# Mutations in a minibinder against a Marchantiales DM2 domain-containing protein

The target was a DM2 domain-containing protein from Marchantiales.

Target sequence: MVLPAVKAAAAAAAKAAKKAAPKVPKAPGAVGSHGLTKAFTVSPALKKFVGTAEISRTETMKKLWAYIKDKNLQDPMAKREIVCDETLKQLFPEKERINFLEIPRLLSAHFPKKGQS

Starting binder sequence: SEKKEKKKILAEIKKELNKAKTDAREEAMLYKMAILDNEEKIKATAGNKKKAKKRKKYIKNLKKSKKKFRKYMRLLREVEKLMRINKALAAQ

Folding the sequences together gives this model.
């Protein structure tokens, strides 16, 4: 029989994982699921990075995060910080380091606004 | 042995927590994008009486997005805490 502390840790981990699991809204969401999941024509720099001329903000974020993990760009001492490599500097000029919370704002520059193509 | 089983269980918990951390971080970023999007729409519709209904919806969506963002940031912190506990248990 495992220690009570290990059993408690397993239960807490399972609960946290269930809460964190991605959810897709079944009805149009108030959080802009249509605008965030809709594909747009993106900047040339982003097109080069993702490999397609049209992509959504949410899919771009997923591809970007996968790249960050694959290249081990997270600072091991400050895991919310990302150390930009040359590829990321092409997307985020003059950024040596970014906080993951800056990514939505920084990506917004690569997507059209009203009146952009 | 019981010690070997404990180590195996803690390793599986670590894997699960790493996945939960990634998921919570992605959800937080999603709702941060929604916050910024709605803030821009609210700003763009300021003083436009013809768009008052849409502006009201953007304000409502902003409030919802902020609540969700805070939820996932709290969850991210909780997962990080659980990872520290798991590491401590594995070291015993």
């Amino acid at each position: 029989m495992v220690l009570p502390a290990v059993k408690a840790a397993a239960a807490a981990a399972a609960k946290a994982a269930k809460k964190a699991a991605p959810k897709v809204p079944k009805a149009p969401g108030a959080v802009g699921s249509h605008g965030l999941t809709k594909a747009f024509t993106v900047s040339p720099a982003l097109k080069k990075f993702v490999g397609t001329a049209e992509i959504s903000r949410t899919e771009t974020m997923k591809k970007l995060w996968a790249y960050i993990k694959d290249k081990n760009l997270q600072d091991p001492m400050a895991k919310r910080e990302i150390v930009c490599d040359e590829t990321l500097k092409q997307l985020f000029p003059e950024k040596e380091r970014i906080n993951f919370l800056e990514i939505p704002r920084l990506l917004s520059a690569h997507f059209p606004k009203k009146g952009q193509s | 042995s019981e010690k070997k089983e404990k180590k195996k269980i803690l390793a599986e918990i670590k894997k699960e927590l790493n996945k939960a951390k990634t998921d919570a971080r992605e959800e937080a970023m999603l709702y941060k994008m929604a916050i910024l999007d709605n803030e821009e729409k609210i700003k763009a519709t300021a003083g436009n009486k013809k768009k008052a209904k849409k502006r009201k919806k953007y304000i409502k969506n902003l409030k919802k997005s902020k609540k969700k963002f805070r939820k996932y940031m709290r969850l991210l912190r909780e997962v990080e805490k659980l990872m520290r506990i798991n590491k401590a248990l594995a070291a015993q």

All structures and binding effects described here are computational predictions that experiments would have to confirm.

## Round 1: E2D

The binder mutation E2D left predicted binding essentially unchanged. At the start of binder helix 1, E2 had rested against target M1. The shorter aspartate kept that contact and the negative charge, and added a hydrogen bond to the M1 backbone. A bond between two chain ends, which are often mobile, may be worth little. The starting design remained the parent.

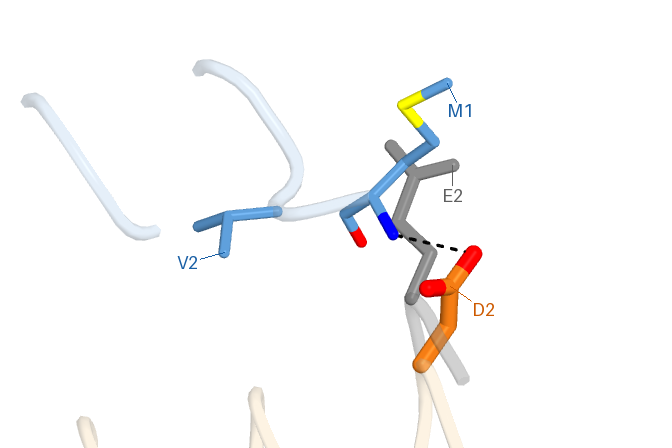
E2D near target M1 and V2, with the old side chain in gray, the new one in orange and target residues in blue. The close-ups each come from a single predicted structure, whose polar contacts are dashed; the description keeps to bonds found in a majority of the models.

## Round 2: E16I

The predicted effect of E16I, in helix 1, was positive. The glutamate had lain against target A17, whereas the isoleucine packed against A13. This alanine-rich target helix presents small nonpolar side chains, which probably suit a hydrocarbon better than a carboxylate. A like-charge approach between binder K71 and target K23 also disappeared. The mutant became the parent.

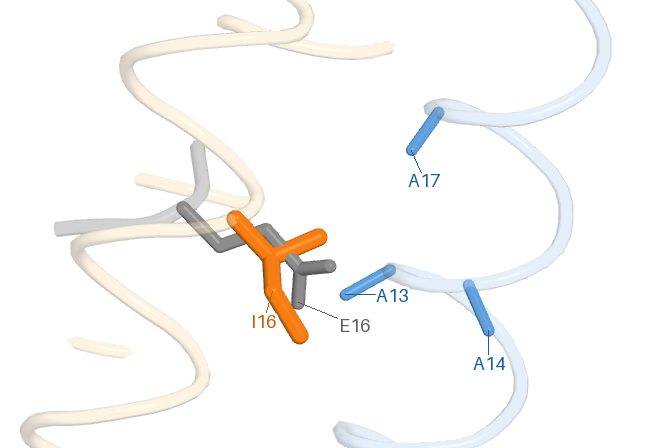
E16I alongside target A13, A14 and A17.

## Round 3: A34T and Y58V

Together, A34T and Y58V were computed to be unfavorable. In helix 1, A34 had only grazed target L36, while threonine contacted target V31 and hydrogen-bonded to its backbone. Position 58, in helix 2, had no persistent target contact with either side chain. Binder L30 and M73 also gained contacts, so the interface does not explain the loss. Both new residues are β-branched and may have fitted their helices poorly. The parent was retained.

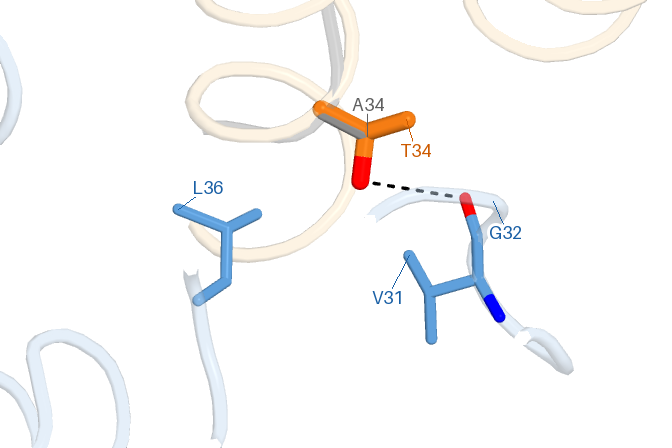
A34T with target V31, G32 and L36.

## Round 4: K6R and D23N

Combining K6R and D23N, both in helix 1, had no appreciable predicted effect. Arginine preserved the positive charge and the contact with target V6, exchanging L3 for V2. Asparagine removed a negative charge, stayed against target A20 and also reached P22. Similar side chains met similar nonpolar surfaces, and neither mutation was kept.

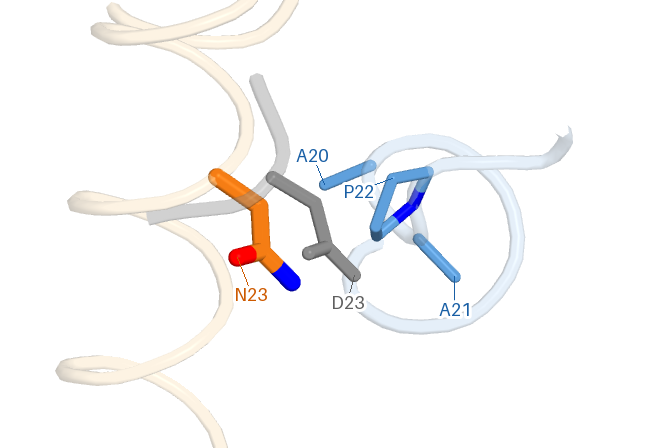
D23N beside target A20, A21 and P22.

## Round 5: T22S, L30F and E40K

With T22S, L30F and E40K, all in helix 1, predicted binding was stronger. T22 had scarcely reached target K69, but serine formed hydrogen bonds with W65 and K69. L30 had made marginal contact with target L36 and T58, whereas the larger phenylalanine packed against K26, S33 and T58. E40 had no steady partner, and lysine brushed target K113, Q116 and S117.

Elsewhere, binder Y31 met target K26 and binder N38 bonded to the V31 backbone, while binder M73 lost target F100. Fuller packing, polar contacts or the charge reversal could each have contributed, and their effects were not separated. All three mutations were carried forward.

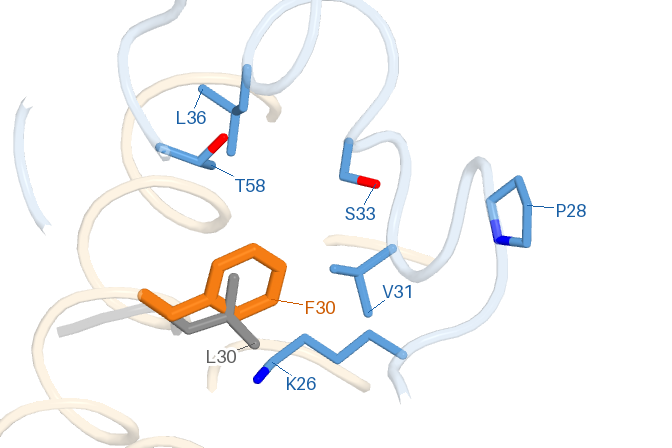
L30F among target K26, P28, V31, S33, L36 and T58.

## Round 6: I13L and E80Y

The design carrying I13L and E80Y was less likely to bind, by the model. In helix 1, leucine touched target A9 and A10 as isoleucine had. In helix 2, tyrosine still lay against target K79 but could not reproduce the salt bridges from E80 to K79 and R80. Binder E5, K6 and I9 also lost contacts with target V2 or V6, although D23 and M73 gained others. Removing an acid from a basic patch is a plausible cause, but I13L may have shared responsibility. Both were discarded.

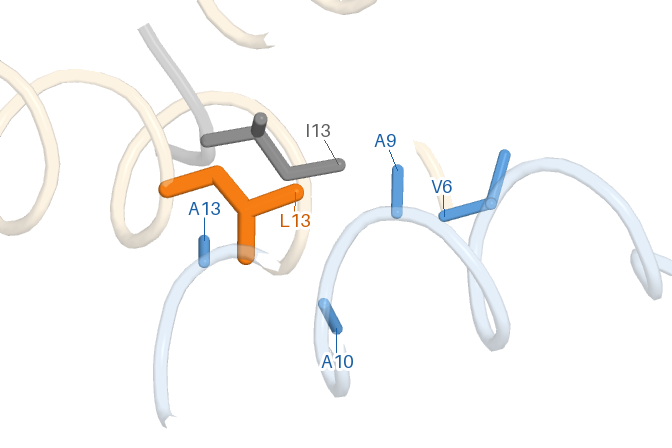
I13L facing target V6, A9, A10 and A13.

## Round 7: N61D

N61D, in helix 2, was computed to be neutral. Aspartate, close to asparagine in shape, kept the contact with target V31 and added a hydrogen bond to the G32 backbone. Meanwhile, binder E2 lost target M1 and binder L89 lost V6. The new bond to this loop brought no net benefit, and the parent stayed in place.

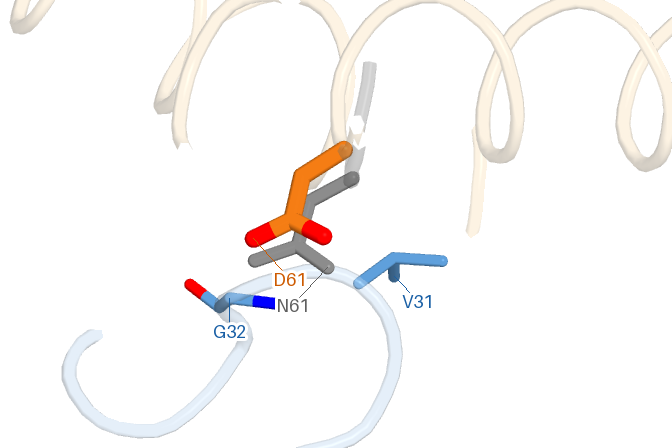
N61D next to target V31 and G32.

## Round 8: E2M

Predicted binding stayed about level with E2M. Methionine lay against target M1 as glutamate had, while binder E5 and K6 lost their contacts with target V2 and L3. A nonpolar residue at this tip of helix 1 evidently offered no advantage over an acid, and it was not adopted.

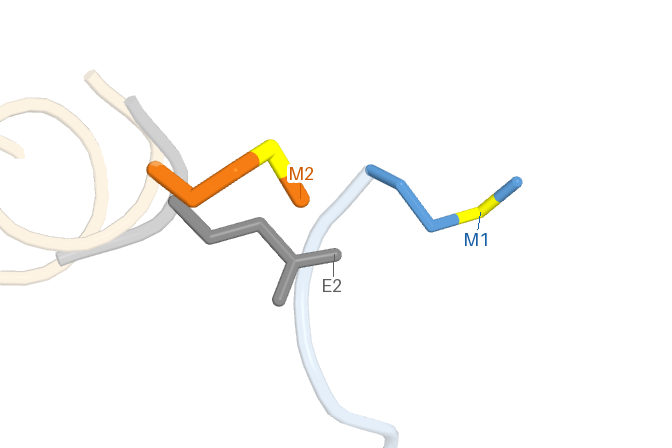
E2M beside target M1.

## Round 9: N38S

N38S produced neither a predicted gain nor a loss. From helix 1, N38 had hydrogen-bonded to the backbone of target V31, whereas the shorter serine made no lasting contact. The bond therefore appeared dispensable, perhaps because water could take its place. The parent was unchanged.

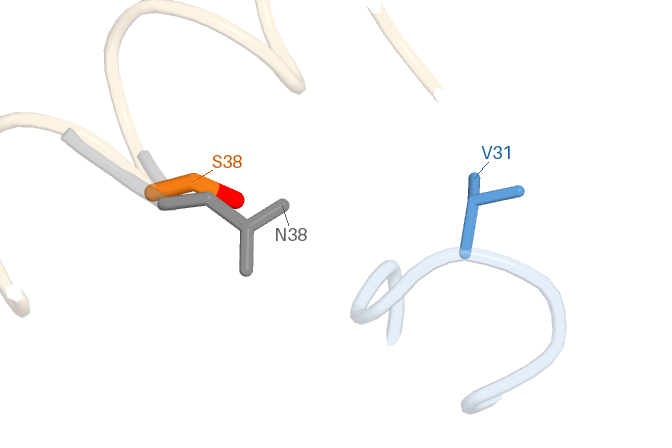
N38S near target V31.

## Round 10: R25M and M83F

R25M and M83F together gave a large predicted gain. In helix 1, R25 had packed against target W65 and F100 and hydrogen-bonded to Q74. Methionine gave up that bond but retained both aromatic partners. Position 83, in helix 2, had no steady target contact before or after. Binder M73 regained target F100, while binder E5 and K6 lost V2 and L3.

A flexible, uncharged side chain may suit this aromatic surface better than arginine, particularly with target K79 and R80 nearby. However, F83 could have helped indirectly through the binder's own packing, so neither mutation can be credited alone. The double mutant became the parent.

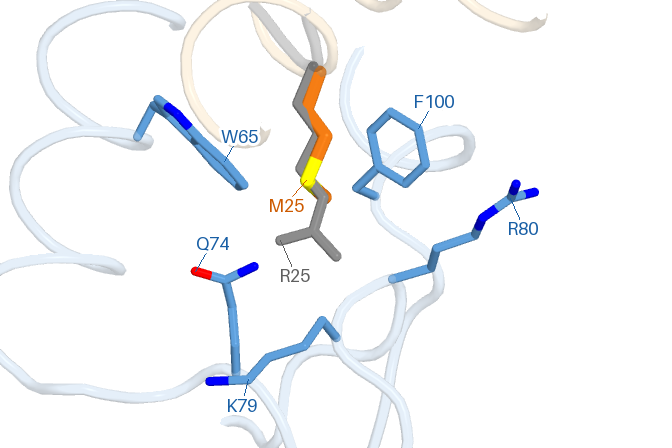
R25M with target W65, Q74, K79, R80 and F100.

## Round 11: E2V

The computed effect of E2V was negligible. Valine lost both the packing against target M1 and the hydrogen bond that E2 made to its backbone in this parent. Together with the aspartate and methionine variants, this suggested that the tip of helix 1 contributed little. The mutation was set aside.

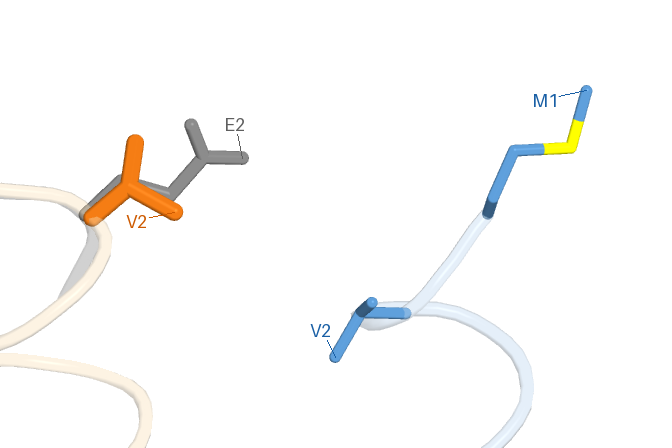
E2V near target M1 and V2.

## Round 12: S22D and M33L

With S22D and M33L in helix 1, the design was about as likely to bind as the parent, by the model. Aspartate lay against target K69 without serine's hydrogen bonds to W65 and K69. Leucine preserved methionine's contacts with target L36, R57, T58, M61 and P104, suggesting that either aliphatic side chain could fill this site. Neither mutation was carried forward.

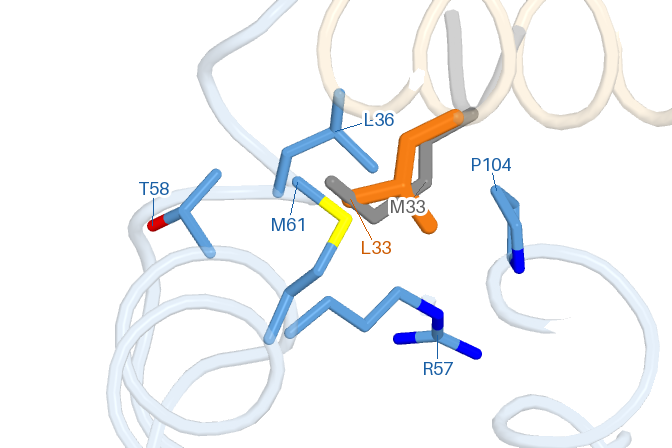
M33L among target L36, R57, T58, M61 and P104.

## Round 13: K6R, M25F and R77L

The combination of K6R, M25F and R77L led to weaker predicted binding. In helix 1, R6 packed against target L3 and V6, where K6 had only skimmed V6, and F25 added target M61 to W65 and F100. In helix 2, position 77 remained at the fringe of target R80.

Binder K21 and F30 gained contacts, but E26 and M29 both lost target W65, and D23 lost P22. The rigid ring at position 25 may have crowded its neighbors away from the tryptophan. K6R had been tolerated in round 4, but an effect of R77L could not be excluded. The parent was kept.

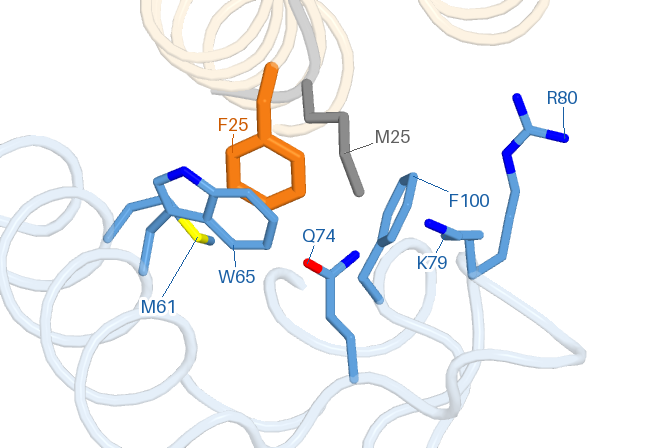
M25F with target M61, W65, Q74, K79, R80 and F100.

## Round 14: S22Y and K40D

S22Y and K40D, both in helix 1, made little difference to predicted binding. Tyrosine packed against target W65, K69 and Q74, hydrogen-bonding to Q74 and, through its own backbone, to W65. Aspartate lost the bond from K40 to the backbone of target K113. These changes may have offset one another, or both may have been minor. Neither was retained.

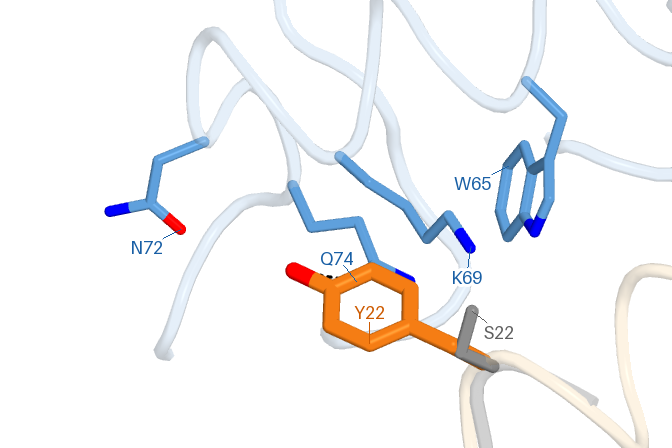
S22Y beside target W65, K69, N72 and Q74.

## Round 15: S22D and N61E

The predicted effect of S22D with N61E was neutral. D22 again touched target K69 without the serine's hydrogen bonds. In helix 2, the longer glutamate lost the contact with target V31. Binder Y31 also separated from target K26 and V31, and binder D23 from P22. These loop contacts seemed to carry little weight, and the parent stood.

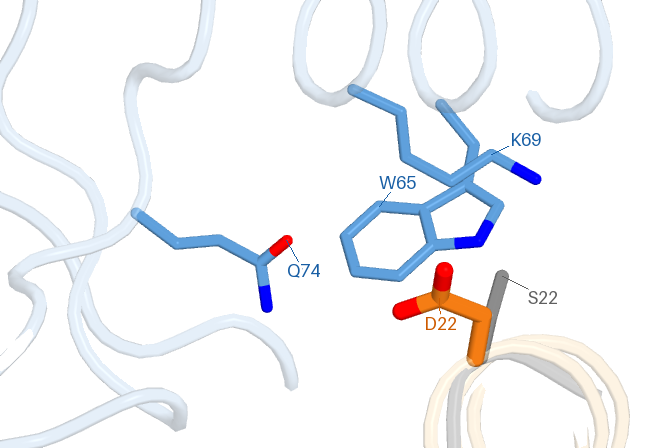
S22D near target W65, K69 and Q74.

## Round 16: A24V, A34S and M73S

Predicted binding was much the same after A24V, A34S and M73S. In helix 1, valine turned a glancing contact with target A20 into closer packing, while serine loosened position 34's contact with V31. In helix 2, S73 lost methionine's packing against target F100 and L101. Binder A28 newly reached F100, which may have partly compensated. The mutations were not adopted.

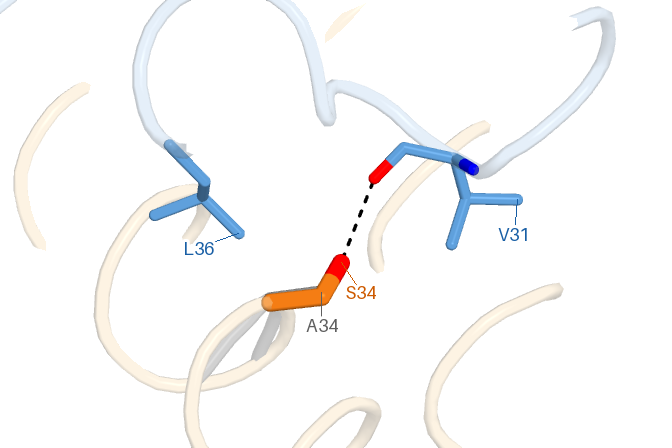
A34S next to target V31 and L36.

## Round 17: S22M, F30I and E80D

S22M, F30I and E80D were jointly computed to be neither favorable nor unfavorable. In helix 1, M22 packed against target W65, K69 and Q74, with a bond from its backbone to W65. I30 only grazed target T58, M61 and K62, where F30 had packed against K26 and T58. In helix 2, D80 preserved the salt bridge to target R80. Extra packing at position 22 may have balanced the looser fit at 30. The parent was retained.

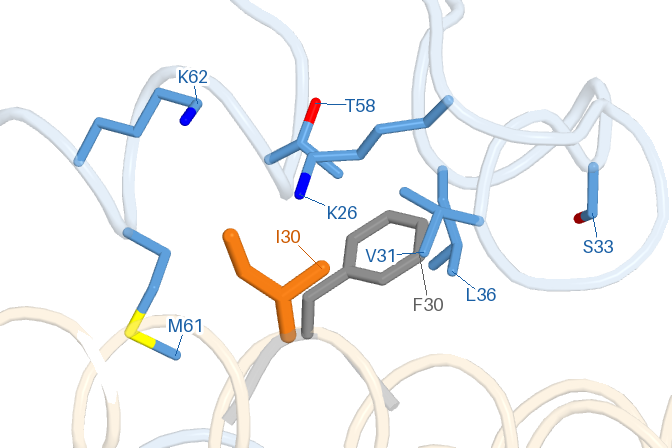
F30I among target K26, V31, S33, L36, T58, M61 and K62.

## Final design and target preferences

The best design came from round 10 and carried E16I, T22S, R25M, L30F, E40K and M83F. Its interface was modelled with confidence, and its predicted binding was much stronger than that of the starting design.

Final binder sequence: SEKKEKKKILAEIKKILNKAKSDAMEEAMFYKMAILDNEKKIKATAGNKKKAKKRKKYIKNLKKSKKKFRKYMRLLREVEKLFRINKALAAQ

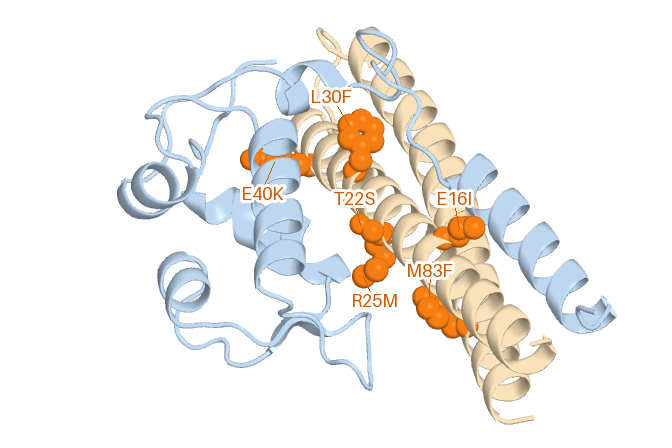
The final complex, with the target in pale blue, the binder in pale orange and side chains that differ from the start as orange spheres.

The predictions favored nonpolar side chains on two target surfaces. Binder I9, L10, I13, I16, L17, L75, L82 and L89 lined the alanine-rich N-terminal helix, with E16I the only gain traced to a single mutation. Binder M25, M29, M33, F69 and L76 covered the surface around target M61, W65, F100, L101 and P104. Several of these positions were never varied, so their roles rest on modelled contacts.

Methionine was favored at binder position 25, where it arrived together with F83, and either methionine or leucine served at 33. An acid at 80 suited target R80. Positions 2, 22, 30, 38, 40 and 61 tolerated substitutions, and added hydrogen bonds to target loops gave no dependable benefit. On the evidence of combined mutations, the predictions argued against a charged or bulky aromatic residue at 25, loss of the acid at 80, and paired β-branched residues at 34 and 58.